Designing a minibinder against a Roseburia PTS glucose transporter subunit IIA

The target is PTS glucose transporter subunit IIA from an unclassified Roseburia.

Target sequence: MFFKKKESGEEIFAPMNGKYIEQAQIPDAIFAEGMLGTGCGICPEDGTVYAPADGKIVSVAETGHAIGIETPKGAELLIHIGMDTVELNGQGFEVFAKEGNKVTKGQKLISCDLEFVKLKGFSTVTALVVTNAAEFNEIYFETGKTFPATALLGEVRK

Starting binder sequence: KKKKRKKLKKMLKKIKKYLKKHSPDAEELLEAAEEALEEMEDDDDDDDDEDVLEKLLQYLRKFFFRKLFRISDFKKLLRIVAAAKRKLR

Here is the predicted structure of the unmutated complex.
């Protein structure tokens, strides 16, 4: 919930409906310890993933569980749906996004069957991280509360 | 200093072997990592081995972001790099 400023950074929007948690609370040490970048976790209420910013789709996992987006100011945003969900081999994921395409904020990217993921014994906690965090002076994602998808979540600033 | 860089090259061979087993694009990653190490070796005054490993890690993050291979493979790669850092200290 940002007060509008004259010189704000690049805005990042909630990619999922859910509760946003501190990065350290992600139940996977690679994400929780920041080895893939700086960000937050998401406890999703439903499995639809929307673009968190305008940009370009740089990568989509073959199994549909992860997507990478580069923003106009060069932030590399990784969304990784669930933990160890690559092991599902694409089951439970429907991908609408295509590598190389431009995206606009709020565009539907991936649909994940959260109940199927839970049934198979995997965490649905999702990571949103900036993989090139070292290039930015400030990375802020608001946590400790529930956001609807496309709500203003935070910003990245050089 | 050159002894530590020989250790890094040995660890790159381990990483290459692991990636060939588990990733279809391992050769591109290894070429990029080797190029990064070669660039670091050309700086005569700047060969802090921790800095070299950190730059390699940044490069691996960027490559992973662009290719998005399995996170379990990346996790194993990071552990190999972290082990290399500890052995160089």
């Amino acid at each position: 919930m940002f007060f509008k400023k004259k010189e704000s950074g690049e805005e990042i929007f909630a990619p999922m409906n859910g509760k946003y948690i501190e990065q350290a609370q992600i139940p996977d040490a690679i994400f929780a310890e920041g080895m893939l970048g700086t960000g937050c976790g998401i406890c999703p209420e439903d499995g639809t993933v929307y673009a968190p910013a305008d940009g370009k789709i740089v990568s989509v996992a073959e199994t549909g569980h992860a997507i990478g987006i580069e923003t106009p100011k060069g932030a590399e945003l990784l969304i990784h749906i669930g933990m160890d969900t690559v092991e599902l081999n694409g089951q439970g994921f429907e991908v609408f996004a295509k590598e190389g395409n431009k995206v606009t904020k709020g565009q539907k990217l991936i649909s994940c069957d959260l109940e199927f993921v839970k049934l198979k014994g995997f965490s649905t906690v999702t990571a949103l991280v900036v993989t090139n965090a070292a290039e930015f002076n400030e990375i802020y994602f608001e946590t400790g509360k529930t956001f609807p998808a496309t709500a203003l979540l935070g910003e990245v600033r050089k | 200093k050159k002894k530590k860089r020989k250790k890094l090259k040995k660890m790159l061979k381990k990483i290459k072997k692991y990636l060939k087993k588990h990733s279809p694009d391992a050769e591109e990653l290894l070429e990029a990592a080797e190029e990064a190490l070669e660039e670091m070796e050309d700086d005569d005054d700047d060969d802090d081995d921790e800095d070299v490993l950190e730059k390699l890690l940044q490069y691996l993050r960027k490559f992973f972001f662009r290719k998005l291979f399995r996170i379990s493979d990346f996790k194993k790669l990071l552990r190999i790099v972290a082990a290399a850092k500890r052995k160089l200290r």

Every structure and effect described here is a computational prediction about the binding interface, and none has been measured.

Variant 1. We begin with F65->L and K75->A in the binder, and predicted binding is weaker. In the parent sequence, F65 on helix 3 lies against the target's V58, G68, I69, E76, L77, L78 and T131, while its backbone hydrogen-bonds to target S59. Binder K75, on helix 4, forms a salt bridge with target D28 and rests on target I30. Both replacements are smaller, and either could loosen the fit, but the variant yields no reliable bound structure in which to check.

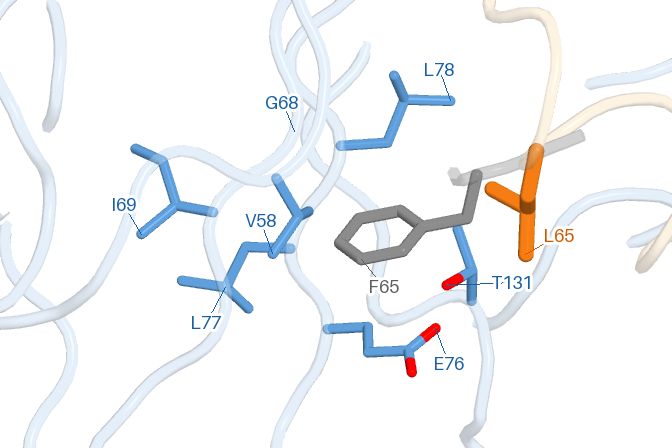
The binder's F65->L beside target V58, G68, E76, L78 and T131, with the old side chain in gray, the new one in orange and target residues in blue. The close-ups each come from a single predicted structure, whose polar contacts are dashed; some don't hold up in repeat predictions, and the text doesn't count them.

Variant 2. R61->Q, F65->G and F74->L together give a predicted loss. In the parent, binder R61 hydrogen-bonds to the backbone of target M35 and leans on target M35 and L36, and binder F74 also touches that leucine. Glycine at 65 removes the side chain entirely and tends to destabilize a helix, which makes it a natural suspect. However, the model cannot place this binder with confidence, and the three mutations remain entangled.

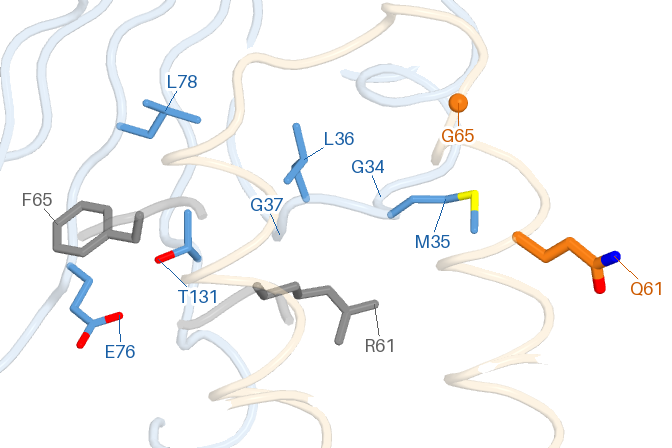
F65->G and R61->Q, overlaid on the parent's pose, near target M35, L36, E76, L78 and T131.

Variant 3. With L68->A, I71->G and F74->Y, predicted binding is essentially unchanged, and we keep the parent. Binder L68, in the loop between helices 3 and 4, normally covers target S59, V60, A66, I67 and L78, and alanine holds on to none of them. Binder I71 sits against target F31 and H80, whereas glycine only grazes target V86. Tyrosine at 74 gives up target L36, and binder L78 leaves target M35. A new salt bridge from binder R79 to target D28 may compensate, but the contacts do not really explain why so much lost packing costs so little.

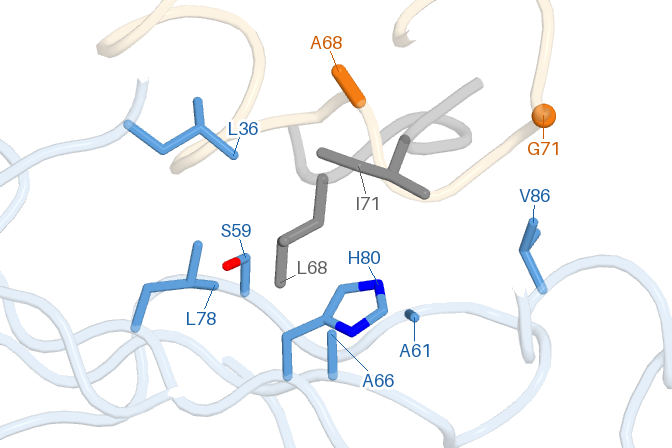
L68->A and I71->G with target S59, A66, L78, H80 and V86.

Variant 4. The combination F65->M, L68->Y and L78->A is computed to be unfavorable, and no dependable complex emerges. Methionine at 65 is still hydrophobic but lacks the flat ring. Tyrosine at 68 asks the target's surface around S59 and V60 to accept a larger, more polar group. Alanine at binder position 78 is probably too short to reach target I30 and M35 as leucine does. Any of these could contribute.

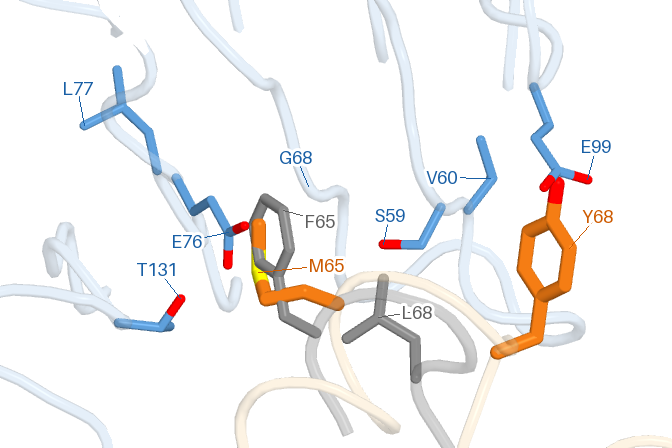
F65->M and L68->Y among target S59, V60, G68, E76, L77 and T131.

Variant 5. Next come F65->R and R66->K, which are expected to hurt. Binder R66 only brushes target V58 and S59, and lysine keeps its charge, so that looks like the milder change. Arginine at 65 could in principle pair with target E76, but it also brings a charge to the largely nonpolar patch that the ring covers. That mismatch is the likelier cause, although the variant's position on the target is too uncertain to inspect.

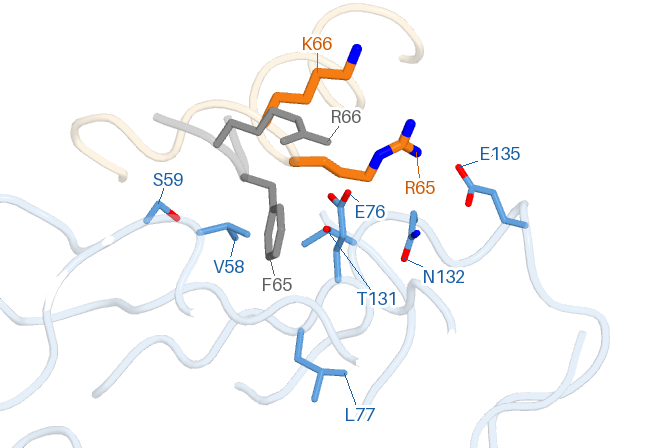
F65->R and R66->K near target V58, S59, E76, L77 and T131.

Variant 6. I71->E and K75->M, both on helix 4, bring a large predicted gain. Where isoleucine simply packs against target F31 and H80, the binder's new glutamate hydrogen-bonds to target H65 and H80 and lies against both, as well as target V86. A carboxylate is a good partner for histidine side chains, which can donate hydrogen bonds. Methionine at 75 gives up the salt bridge to target D28 and spreads over the target's hydrophobic I30, F31 and L36. Elsewhere, binder R61 adds a hydrogen bond to the backbone of target G34, and binder L78 loses target M35. Both new side chains seem to suit their surroundings, so we cannot divide the credit. This variant becomes the parent sequence.

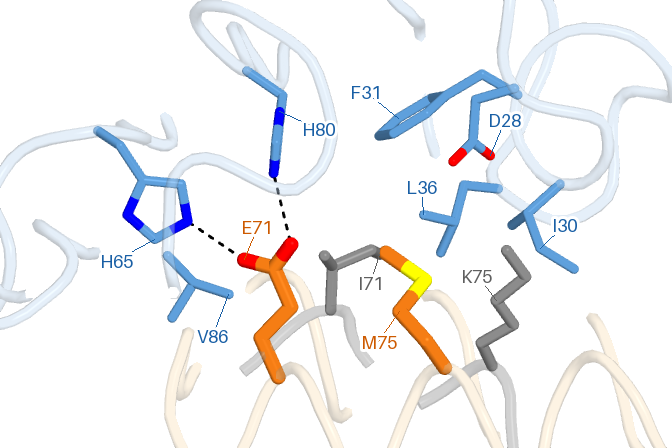
I71->E and K75->M with target D28, I30, F31, L36, H65, H80 and V86.

Variant 7. A binder carrying K2->L, R61->Q and F74->L is expected to be a stronger binder. Position 2, on helix 1, makes no lasting contact either way. Glutamine at 61 keeps the hydrogen bond to the backbone of target M35 and the packing on target M35 and L36, so these contacts need no positive charge, but it lets go of target G34 and T131. Leucine at 74 drops target L36. Binder F64 picks up target H80, while binder K62 loses its salt bridge to target E76 and binder L68 slips off target S59 and V60. These contacts offer no clear reason for the gain. We carry all three mutations forward, and their success here strengthens the suspicion that glycine at 65 caused the loss in variant 2.

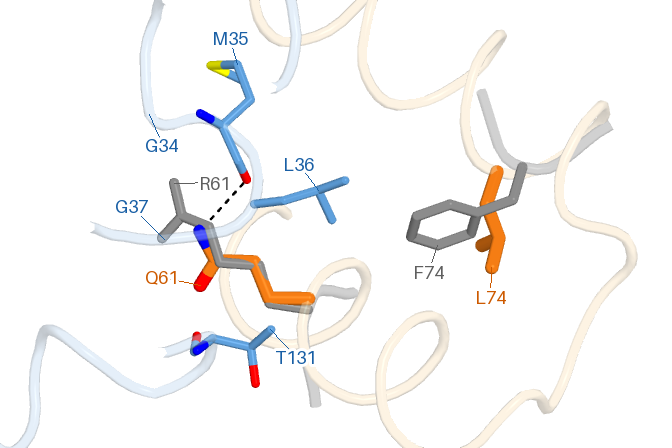
R61->Q and F74->L beside target G34, M35, L36 and T131.

Variant 8. For E71->Q with R79->E, predicted binding is much weaker, and the model finds no convincing way to dock the binder. Glutamine has nearly the shape of glutamate but no charge, and it may be a poorer partner for target H65 and H80. Binder R79 rests on target I30, close to the acidic target D28, so reversing its charge could add repulsion. Either mutation might account for the result.

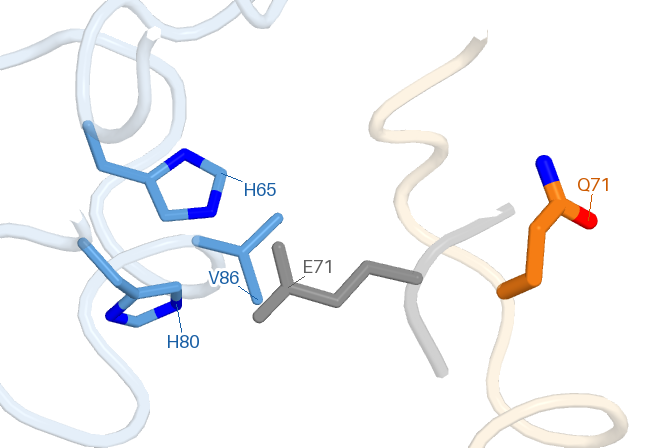
E71->Q facing target H65, H80 and V86.

Variant 9. K62->A and E71->S produce a large predicted loss, again without a trustworthy complex. Binder K62 has no stable contact in the current parent, which directs attention to position 71. Serine is neutral and probably too short to span target H65 and H80. I infer that this parent depends on the glutamate, though the starting design does dock without it, and the second mutation keeps this from being a clean test.

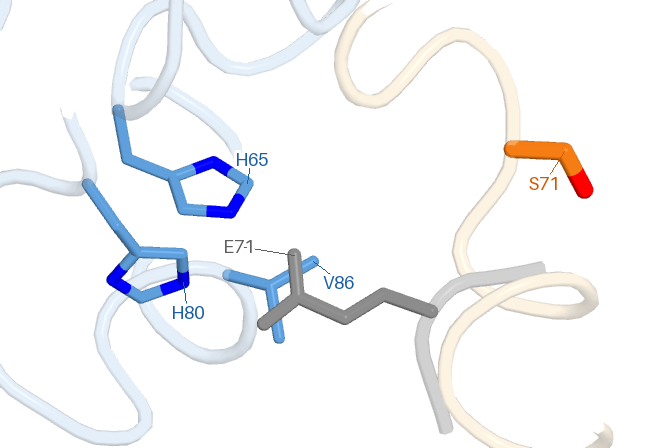
E71->S, superimposed on the parent's pose, with target H65, H80 and V86.

Variant 10. The helix 4 pair R79->Q and A82->L is computed to be unfavorable. Glutamine at 79 still packs on target I30, and leucine at 82 extends alanine's contact with target M35 to target E33. Binder L68 gains target S59, V60 and A61, while binder F64 loses target H80. So added packing need not help. Perhaps the cost lies in removing a positive charge near an acidic stretch of the target, or in setting a bulky nonpolar group against its E33.

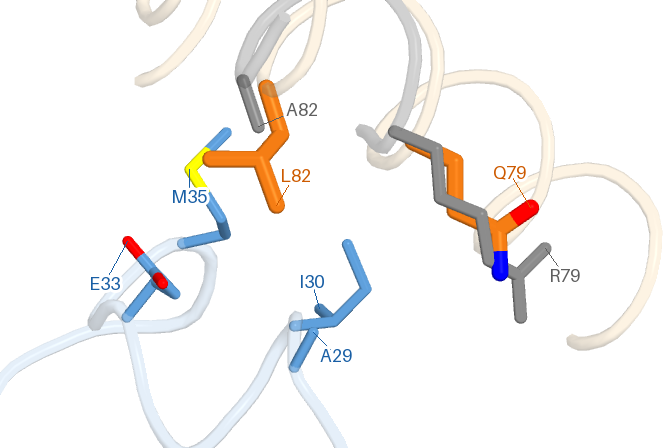
A82->L and R79->Q next to target A29, I30, E33 and M35.

Variant 11. With L57->I and K67->N, predicted binding is stronger. Position 57, on helix 3, touches target M35 with either side chain. Binder K67, in the loop, has a hydrogen bond to the backbone of target V60 and a salt bridge with target E99, and asparagine keeps neither. Meanwhile, binder L68 settles onto target S59 and V60, binder F65 gains target L78, and binder F64 leaves target H80. One reading is that releasing the lysine lets the neighboring hydrophobic residues seat better, though isoleucine may contribute too. Both mutations enter the parent sequence.

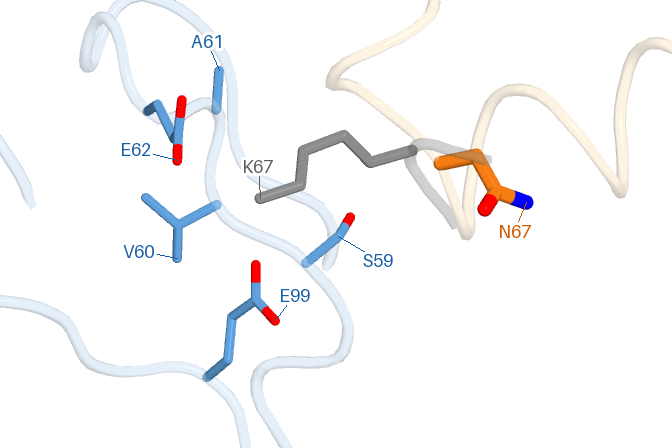
K67->N alongside target S59, V60, A61 and E99.

Variant 12. Now we take I57->L and A82->L, and the result is a predicted loss. Position 57 stays on target M35. Leucine at 82 reaches beyond that methionine to target A29, I30 and E33, and binder K85 also comes to touch target M35. Leucine at 82 has now lost ground with two different partners, which suggests that alanine fits this spot better, but undoing the isoleucine could share the blame.

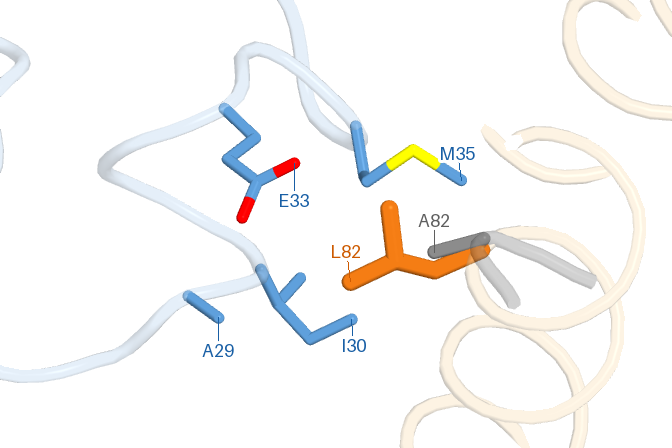
A82->L against target A29, I30, E33 and M35.

Variant 13. F64->R and R66->V are expected to hurt badly, and they leave no credible bound arrangement. In the parent, binder F64 packs on target L36 and L78, a nonpolar setting ill suited to arginine. Binder R66 now lies on target V58 and forms a salt bridge with target E76, which valine cannot do. The variant plausibly damages both the hydrophobic center and its charged rim.

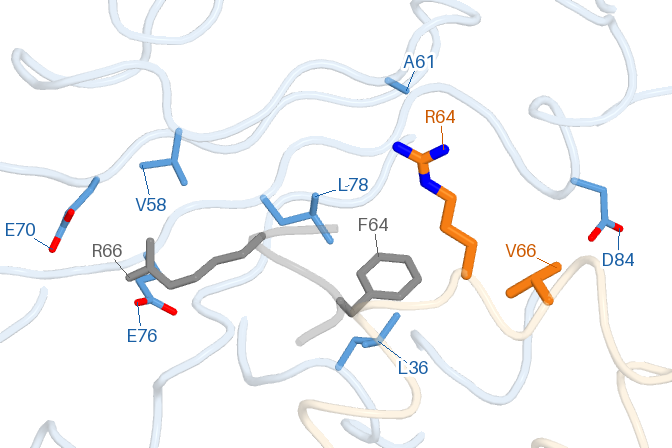
F64->R and R66->V, placed on the parent's pose, with target L36, V58, E76 and L78.

Variant 14. S72->T and R79->K make no appreciable predicted difference, so the parent stands. Serine and threonine at 72 both just skim target V86. In this parent, binder R79 forms salt bridges with target D28 and D84 and packs on target I30. Lysine retains only the packing, while binder K62 finds a salt bridge to target E135. That new pair may offset the loss, or a positive charge near the aspartates may be enough.

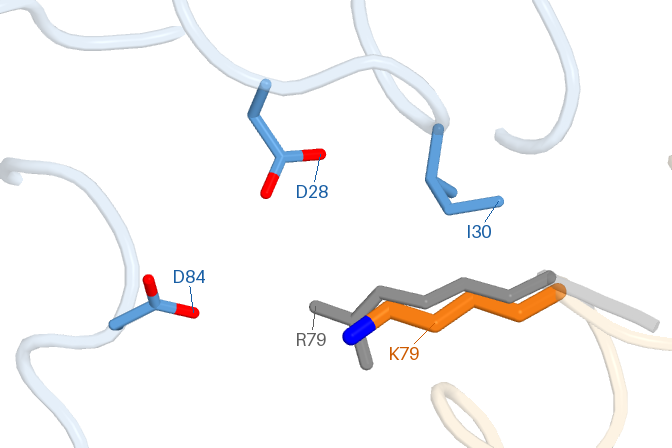
R79->K with target D28, I30 and D84.

Variant 15. When we combine S72->F with R79->I, predicted binding is far weaker. Phenylalanine at 72 packs on target V86 and E87, and isoleucine at 79 keeps target I30 but cannot pair with target D28 or D84. Binder M75 gains target F31, and binder I57 loses target M35. Set beside the tolerated lysine, this suggests that the charge at 79 matters, although a large ring beside binder E71 may also be disruptive.

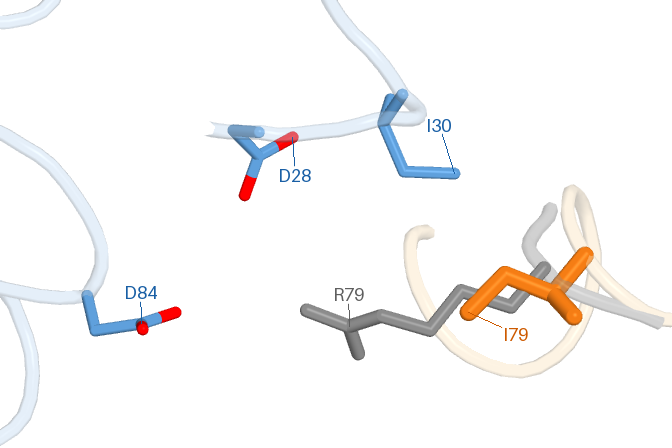
R79->I near target D28, I30 and D84.

Variant 16. F65->R together with R79->I is computed to be strongly unfavorable, and the binder's placement becomes unreliable. One mutation puts a charge on the mostly nonpolar patch around target V58, I69 and L78. The other removes the charge that pairs with target D28 and D84. Each has already appeared in a losing variant, and both probably work against the local chemistry.

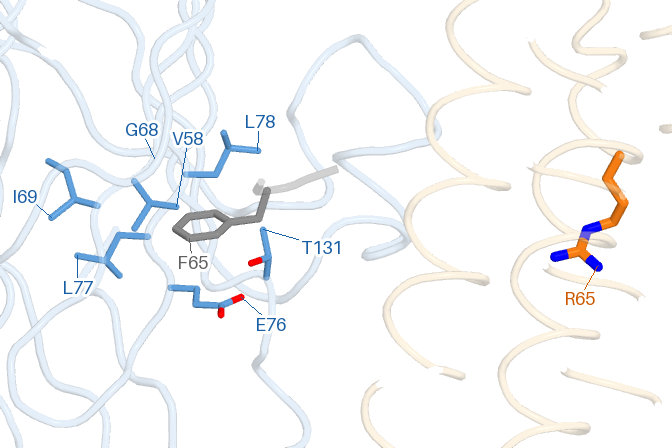
F65->R, laid over the parent's pose, amid target V58, G68, I69, E76, L77, L78 and T131.

Variant 17. K20->E, D51->E and F65->L give a large predicted loss. Binder positions 20 and 51, on helices 1 and 3, have no persistent target contact before or after. Leucine at 65 keeps the backbone hydrogen bond to target S59 and still meets target V58, G68, E76, L78 and T131, but it no longer reaches target I69 or L77. Binder L78 picks up target M35. The likeliest explanation is that leucine covers this patch less fully than the ring, though indirect effects of the other two mutations remain possible.

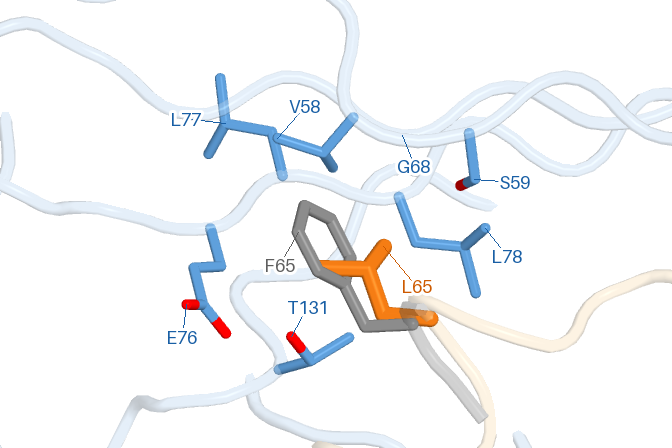
F65->L with target V58, S59, G68, E76, L77, L78 and T131.

The best design overall is variant 11, which carries K2->L, L57->I, R61->Q, K67->N, I71->E, F74->L and K75->M. It is expected to be a much stronger binder than the starting design, and its interface is modelled with confidence.

Final binder sequence: KLKKRKKLKKMLKKIKKYLKKHSPDAEELLEAAEEALEEMEDDDDDDDDEDVLEKLIQYLQKFFFRNLFRESDLMKLLRIVAAAKRKLR

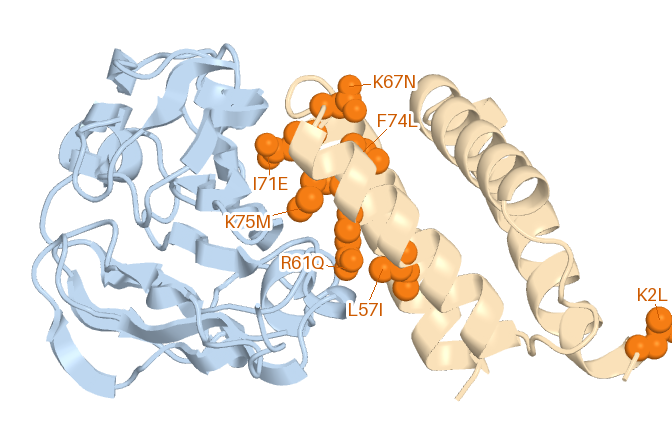
The whole final complex, with the target in pale blue, the binder in pale orange and side chains that differ from the start as orange spheres.

So what does this target want? The predictions favor phenylalanine at binder position 65, lying across the target's strands around V58, I69 and L78, with binder F64 and L68 packing alongside. Every variant that replaces F65 fares worse, whereas shortening L68 is tolerated in one combination. They also favor glutamate at binder position 71 to hydrogen-bond with target H65 and H80, and methionine at binder position 75 against target I30, a pair introduced together.

Around that center, the predictions favor a positive side chain at binder position 79, near target D28 and D84, and retain binder R66 opposite target E76. The target's M35 is met by binder I57, V81 and a small A82, with binder Q61 bonding to its backbone. They disfavor arginine at binder positions 64 and 65, glutamine or serine in place of binder E71, a neutral or acidic residue at 79, and extra bulk at 82, with the caution that each was tested alongside other mutations. Matching the local chemistry appears to matter more here than simply adding contacts.